Student: The target is a DUF1905 domain-containing protein from the Parcubacteria group, possibly just one domain of it: MKHFKVTGTIKVFQMEAAWFYIDVPLIKVPKTERRGWGSVPIMATVGKTTWRTSIFPMKKDYYFIPLKKSVRKKEDMFEGDIITISYSVAQ

The starting binder is a nanobody, numbered sequentially along its chain: QVQLQESGGGLVQAGGSLRLSCAASGSILSRSIVGWYRQAPGKQRELVAVIAMLSTRYADSVKGRFTISRDNAKNTVYLQMDSLRPEDTAVYYCNALDVQYNDEEYWGQGTQVTVSS

Co-folded model of the target and the binder:
């Protein structure tokens, strides 16, 4: 099973709800068959927390991993923090 | 429990337009990846359009004719359907994946769209 890593800054896009995320450069997106709208399901790990999510397309060919509230709370993560996420393609 | 509610379906002549709405309580749609799916009689459910943070994607069969949009103030997602064809006849479903809170997926009950020739 291939393992991937991305290091980046936690960003926030403010809508009515805040979206916390980290950018994933195209070279770090697993080259597998995409789901119908282009996301890649993954098992992600940051610090000691592992969760299921996806790499989702953003505007044009930018991708991101969303950082849900429970993960941010467990790992004490905030906007502007530099983090590393390791991940593998999930079934 | 969160419920998605579609509305705006109906009967329309070919070449006409409809706007579907998907509504939910609270701010769930503004923090979700939201998709419109459709299922015609005897066919598999297929993705029509999806909207995420800033990204939209469309099935090839609807590009240039359908537009998905989000109104965060109303906690509503729309599907504007223009230049409708009889082949667009289907039950249209709203789907939301709450990626910021609980990773829960929600479906609406569907709204019928019928396009007469």

Where do they meet?

Tutor: The site centers on target strands bearing F13, W19, Y21, F56, M58, F64 and P66. Around them lie loop residues M15 to A17, W37 and K68, and K69 in a helix. All structures and binding outcomes here are computational estimates, and none has been measured.

Student: In the binder's CDR3, Y101 rests against the target's K69. What does Y101D do?

Tutor: Predicted affinity is about the same. The aspartate only grazes K68 and K69, so it may be too short to profit from their positive charge.

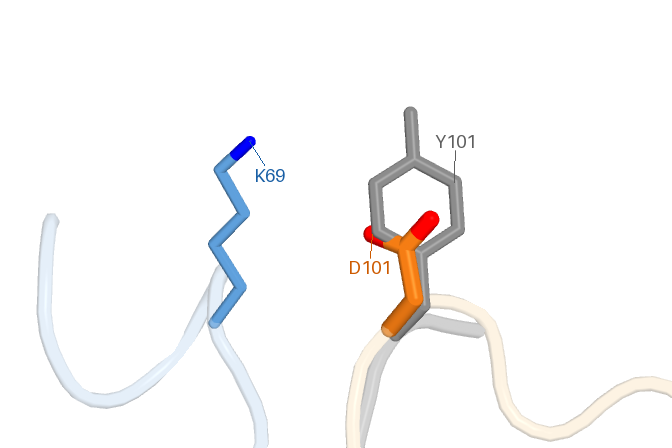
Y101D beside the target's K69, with the old side chain gray, the new one orange and target residues blue. Throughout, dashed lines are the polar contacts of just the one model drawn; only those that persist from model to model count as bonds in the text.

Student: I33 in CDR1 packs against the target's W19, W37 and F56. What about I33Y?

Tutor: Predicted affinity is lower, and no reliable pose emerges. Tyrosine may fit poorly among those three rings.

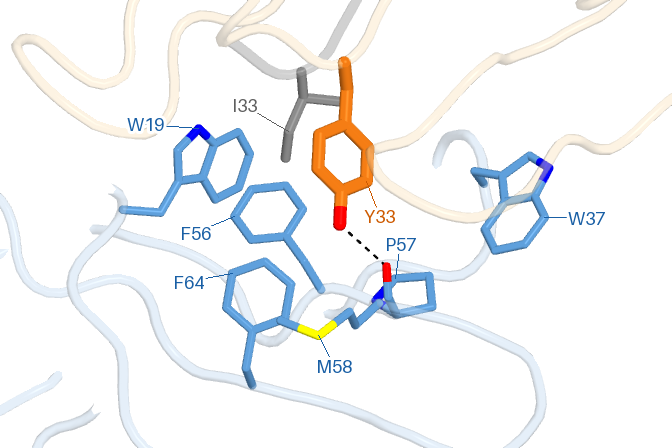
I33Y with target residues including W19, W37 and F56.

Student: D103 in CDR3 lies against the target's K68 and forms a salt bridge with it. And D103P?

Tutor: Predicted affinity is much lower, with the binder's placement uncertain. Proline cannot form the salt bridge and also restricts the backbone; either could be responsible.

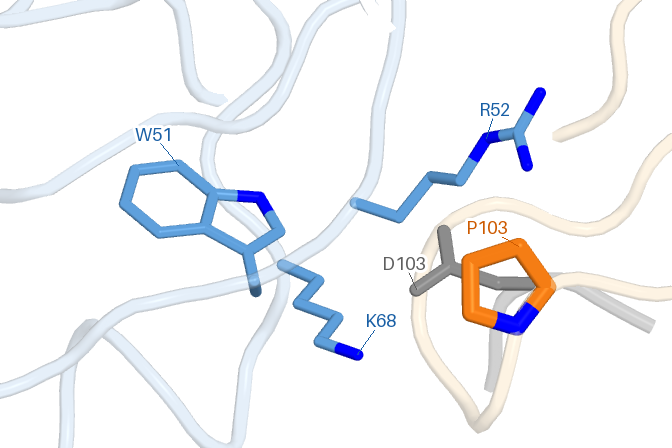
D103P laid onto the earlier design's pose, with the target's W51, R52 and K68.

Student: R31 in CDR1 touches the target's A17. How does R31N fare?

Tutor: It has lower predicted affinity and no dependable pose. One small contact does little to explain that.

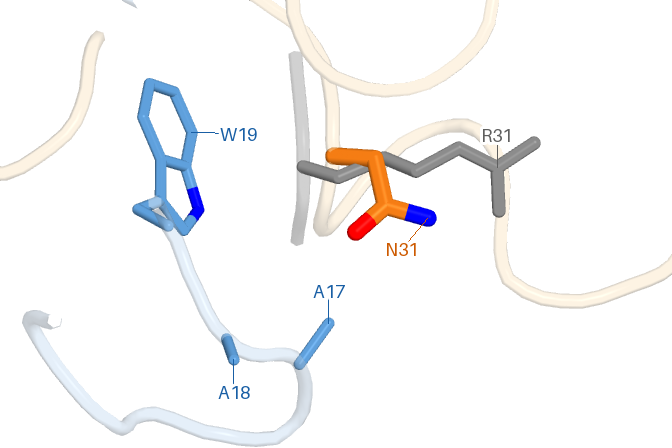
R31N near the target's A17, A18 and W19.

Student: S55 in CDR2 sits against the target's M58. What happens with S55I?

Tutor: Predicted affinity hardly moves. Isoleucine keeps that contact, and the binder's A52 now meets the target's W19, but the extra hydrocarbon brings no evident benefit.

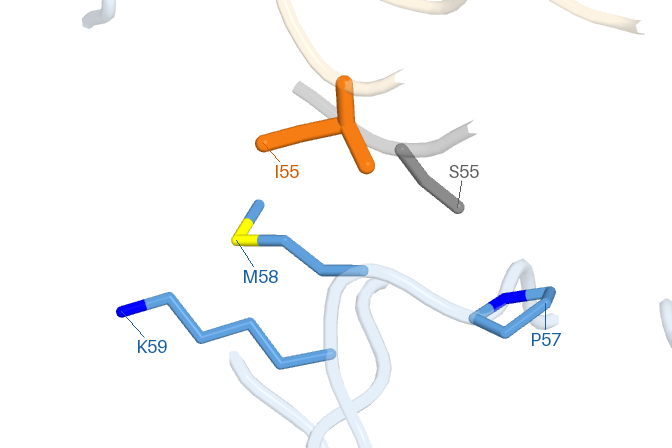
S55I with the target's P57, M58 and K59.

Student: Q100 in CDR3 packs on the target's W19, hydrogen-bonds to the F20 backbone, and shares a backbone-to-backbone bond with K69. What about Q100L?

Tutor: The variant is level with the start in predicted affinity. Leucine keeps the W19 and K69 contacts but loses the F20 bond, and the binder's D103 stops packing on K68. Perhaps its nonpolar fit compensates.

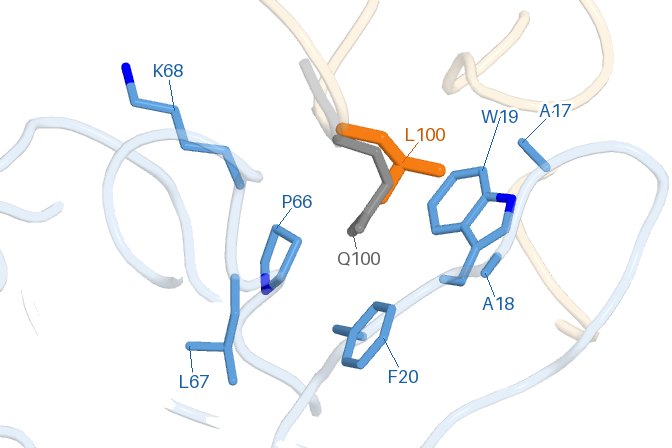
Q100L with target residues including W19, F20 and K68.

Student: L54 in CDR2 contacts the target's F13. And L54W?

Tutor: Again, predicted affinity is essentially unchanged. Tryptophan reaches F13 and M58. The binder's A52 gains W19 and its S55 bonds to the M58 backbone, while its M53 loses M58, so the gains and the loss may cancel.

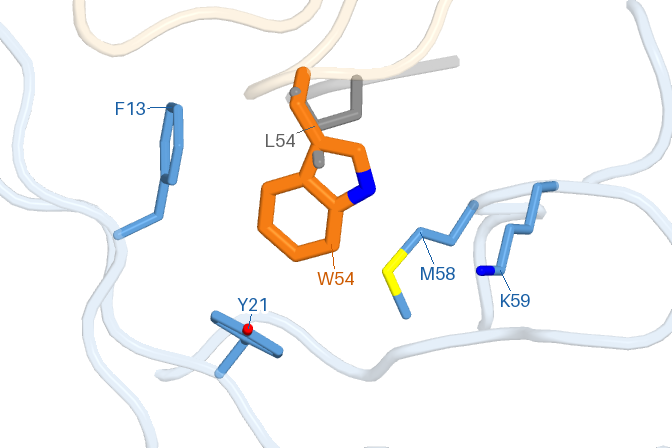
L54W with the target's F13, Y21, M58 and K59.

Student: Back to Y101, which rests on the target's K69. What does Y101E give?

Tutor: Higher predicted affinity, making this the running best. Like aspartate, glutamate only brushes K68 and K69 here, so contacts alone don't explain the difference. Its additional methylene may let the negative charge approach the lysines more easily.

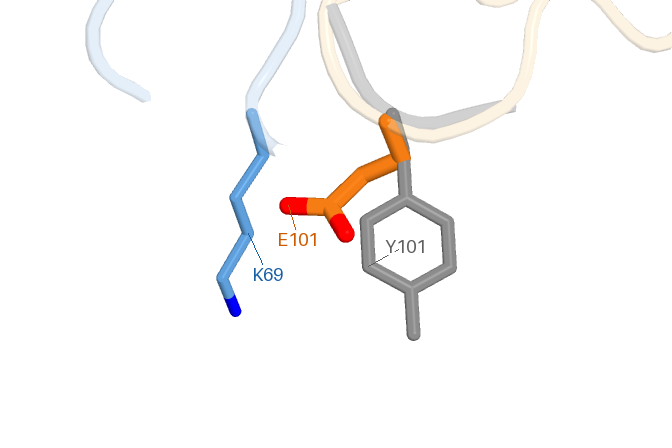
Y101E beside the target's K69.

Student: In that design, A52 in CDR2 touches the target's W37. What if we add A52V?

Tutor: Predicted affinity is much higher, and the running best now carries Y101E/A52V. Valine keeps W37 and reaches F64, probably filling space between aromatic side chains that alanine leaves empty. The gain comes even though the binder's L54 loses contact with M58 and its S55 loses a bond to the P57 backbone.

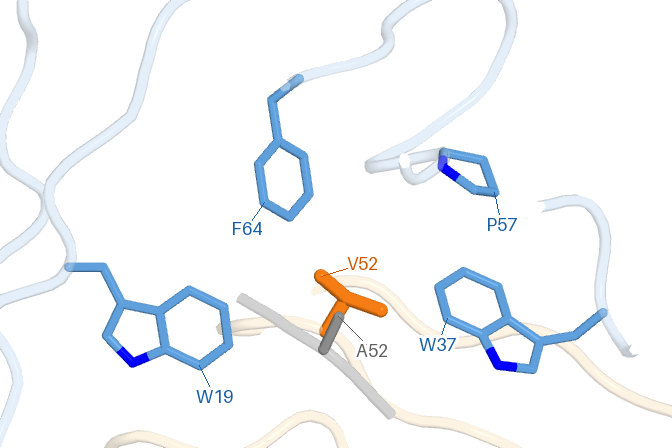
A52V with the target's W19, W37, P57 and F64.

Student: L54 still contacts the target's F13. How does L54W behave on this background?

Tutor: Predicted affinity stays about level with the running best. Tryptophan touches F13, M58 and Y62, but broader contact need not mean a better fit. Leucine stays.

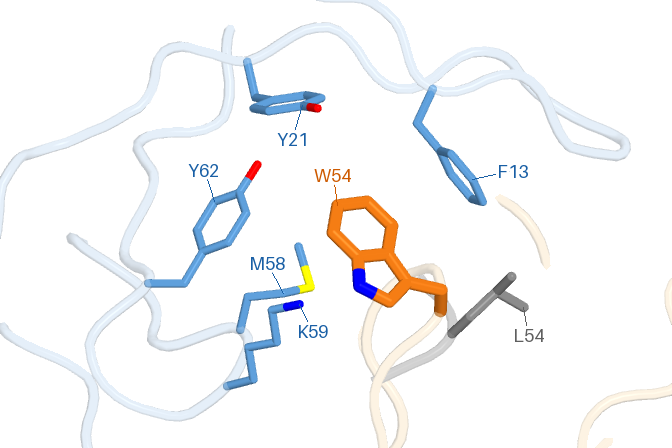
L54W with target residues including F13, M58 and Y62.

Student: Q100 still has its contacts with the target's W19, F20 and K69. What about Q100K?

Tutor: Predicted affinity is far lower, and the pose is unresolved. A positive charge near the target's K68, K69 and R72 is plausibly repelled.

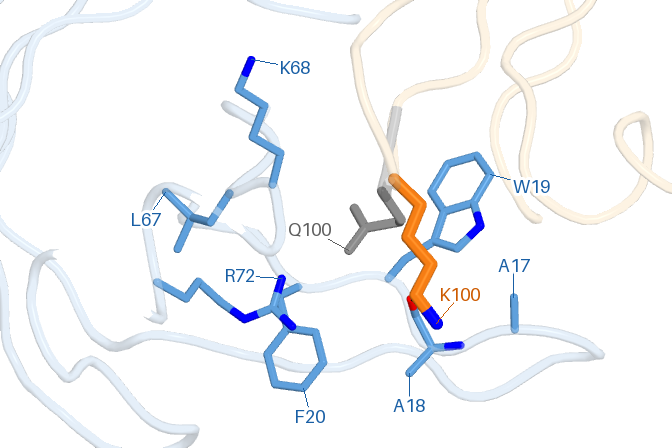
Q100K with target residues including W19, F20, K68 and R72.

Student: And Q100I, replacing that same glutamine?

Tutor: It too is far lower in predicted affinity. Isoleucine keeps the W19 contact and K69 backbone bond while losing the F20 bond. Leucine loses that bond without a penalty, so I suspect isoleucine's branching next to the backbone. The comparison is imperfect, since leucine is tested on the starting design.

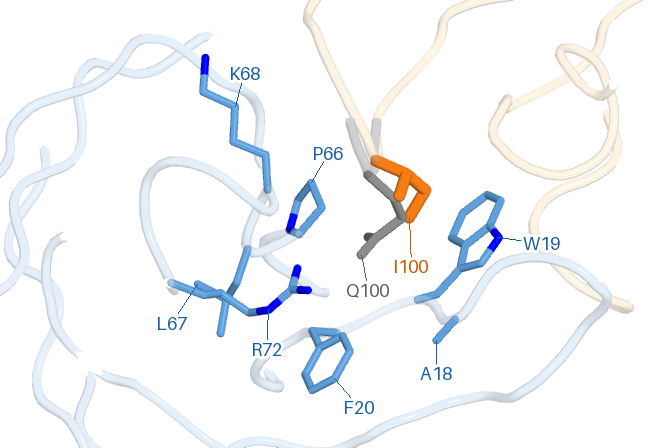
Q100I with target residues including W19, F20 and P66.

Student: S30 in CDR1 hydrogen-bonds to the target's A17 backbone, and its own backbone bonds to W19. What does S30R do?

Tutor: Predicted affinity ends up much lower. Arginine keeps the W19 bond but swaps the A17 bond for packing on E16. The binder's L54 gains M15 and N72 gains E16, while S55 loses M58 and R70 loses M15. The bulky side chain seems to disturb the fit along this target loop.

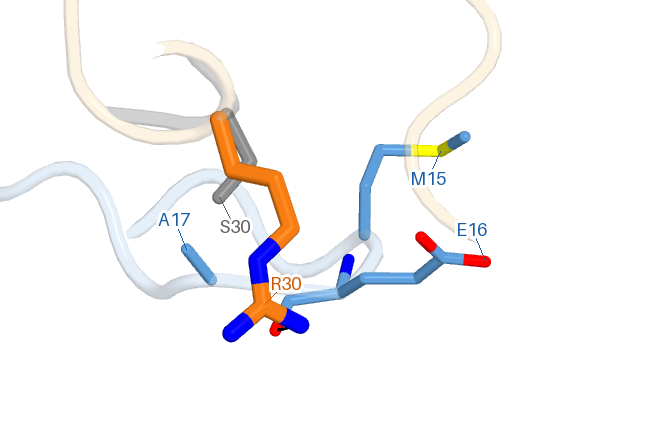
S30R beside the target's M15, E16 and A17.

Student: I33 sits among the target's W19, W37 and F56. How about I33L?

Tutor: Predicted affinity is lower, although leucine touches the same three residues. With tyrosine also unfavorable, this pocket appears to suit isoleucine's particular shape.

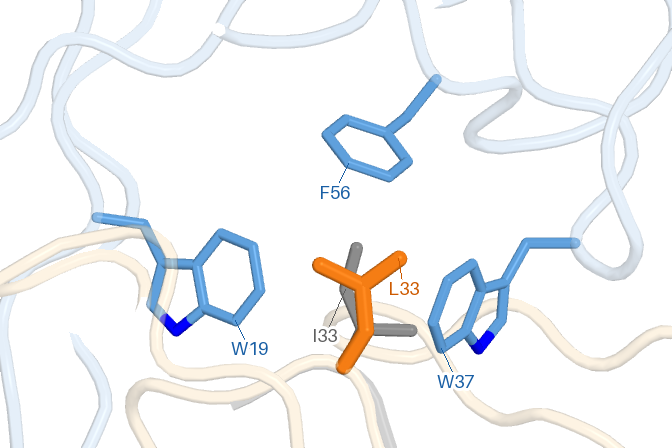
I33L with the target's W19, W37 and F56.

Student: V99 in CDR3 packs against the target's W19, F56 and P66. And V99P?

Tutor: That variant has much lower predicted affinity. Proline retains W19 and P66 but loses F56, and the binder's backbone bond to W19 shifts from S30 to R31. Lost packing and a constrained CDR3 may both contribute.

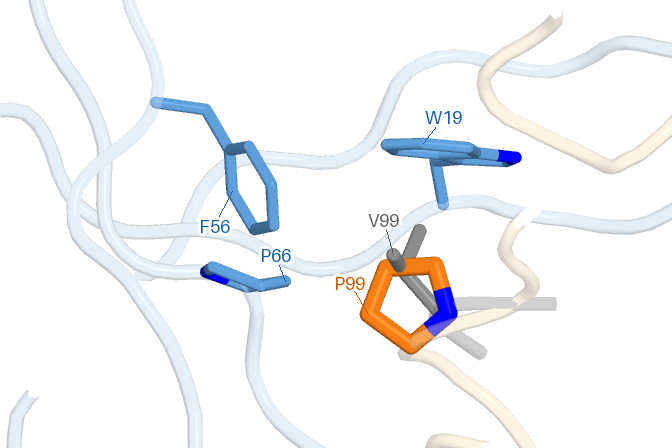
V99P with the target's W19, F56 and P66.

Student: R57 in CDR2 packs on the target's W37 and P57 and hydrogen-bonds to the W37 backbone. What about R57M?

Tutor: Predicted affinity is higher, so R57M joins the running best. Methionine gives up the hydrogen bond and P57, packing on W37 and M58 instead. A flexible, uncharged side chain probably suits this hydrophobic patch better.

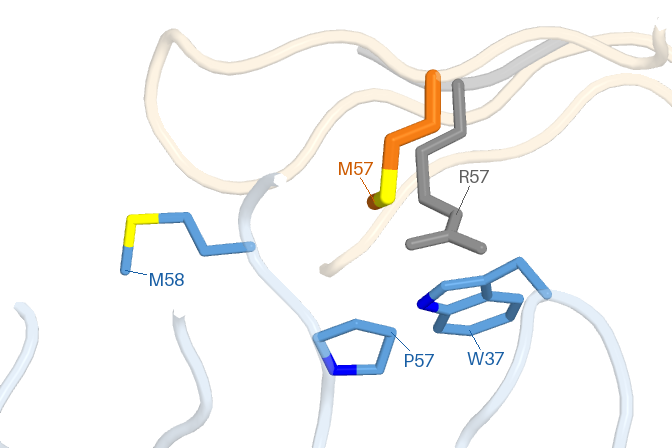
R57M with the target's W37, P57 and M58.

Student: I28 in CDR1 has no consistent contact with the target. What does I28V do?

Tutor: Predicted affinity is similar, and the change is not kept. Valine makes no consistent contact either, though the binder's R31 picks up the target's A17.

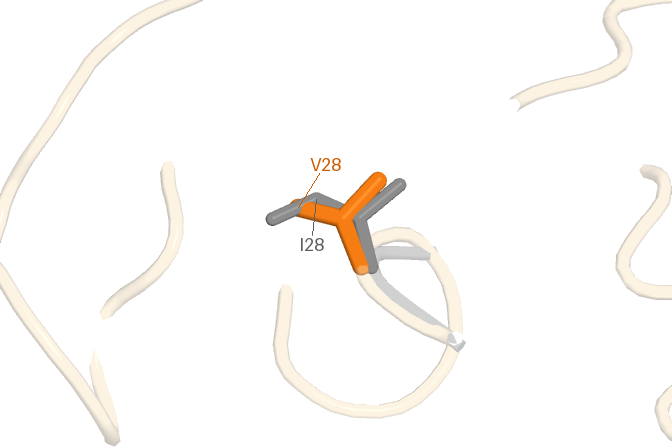
I28V, with no target residue close enough to be drawn.

Student: Which design is best overall?

Tutor: The one carrying A52V/R57M/Y101E: QVQLQESGGGLVQAGGSLRLSCAASGSILSRSIVGWYRQAPGKQRELVAVIVMLSTMYADSVKGRFTISRDNAKNTVYLQMDSLRPEDTAVYYCNALDVQENDEEYWGQGTQVTVSS

Its predicted affinity is much higher than the start's, and its interface is modelled with confidence. In this complex, the binder's V52 packs on W19, M58 and F64, and its E101 forms a salt bridge with K69.

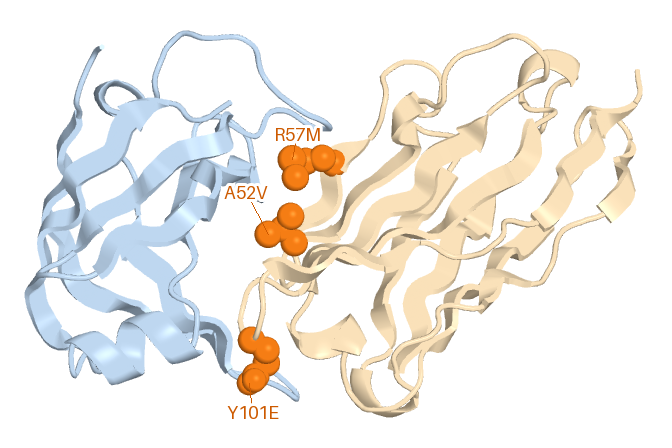
The whole final complex, with the target pale blue, the binder pale orange and side chains that differ from the start as orange spheres.

Student: So what does this target want from a binder?

Tutor: The predictions favor well-fitted hydrophobic side chains over the target's W19, W37, F56, M58 and F64. On the binder, that means isoleucine at 33, valine at 52 and 99, and methionine at 57. M53 and L97 also pack on this surface, though neither is varied.

Facing the target's K68 and K69, they favor acidic residues: aspartate at 103 and the longer glutamate at 101. They also support keeping a small serine at 30, arginine at 31, and glutamine at 100, where leucine is tolerated in the starting design.

The changes to avoid, by these predictions, are proline at 99 or 103, lysine or isoleucine at 100, arginine at 30, asparagine at 31, and tyrosine or leucine at 33. Extra bulk at 54 or 55 brings no predicted gain.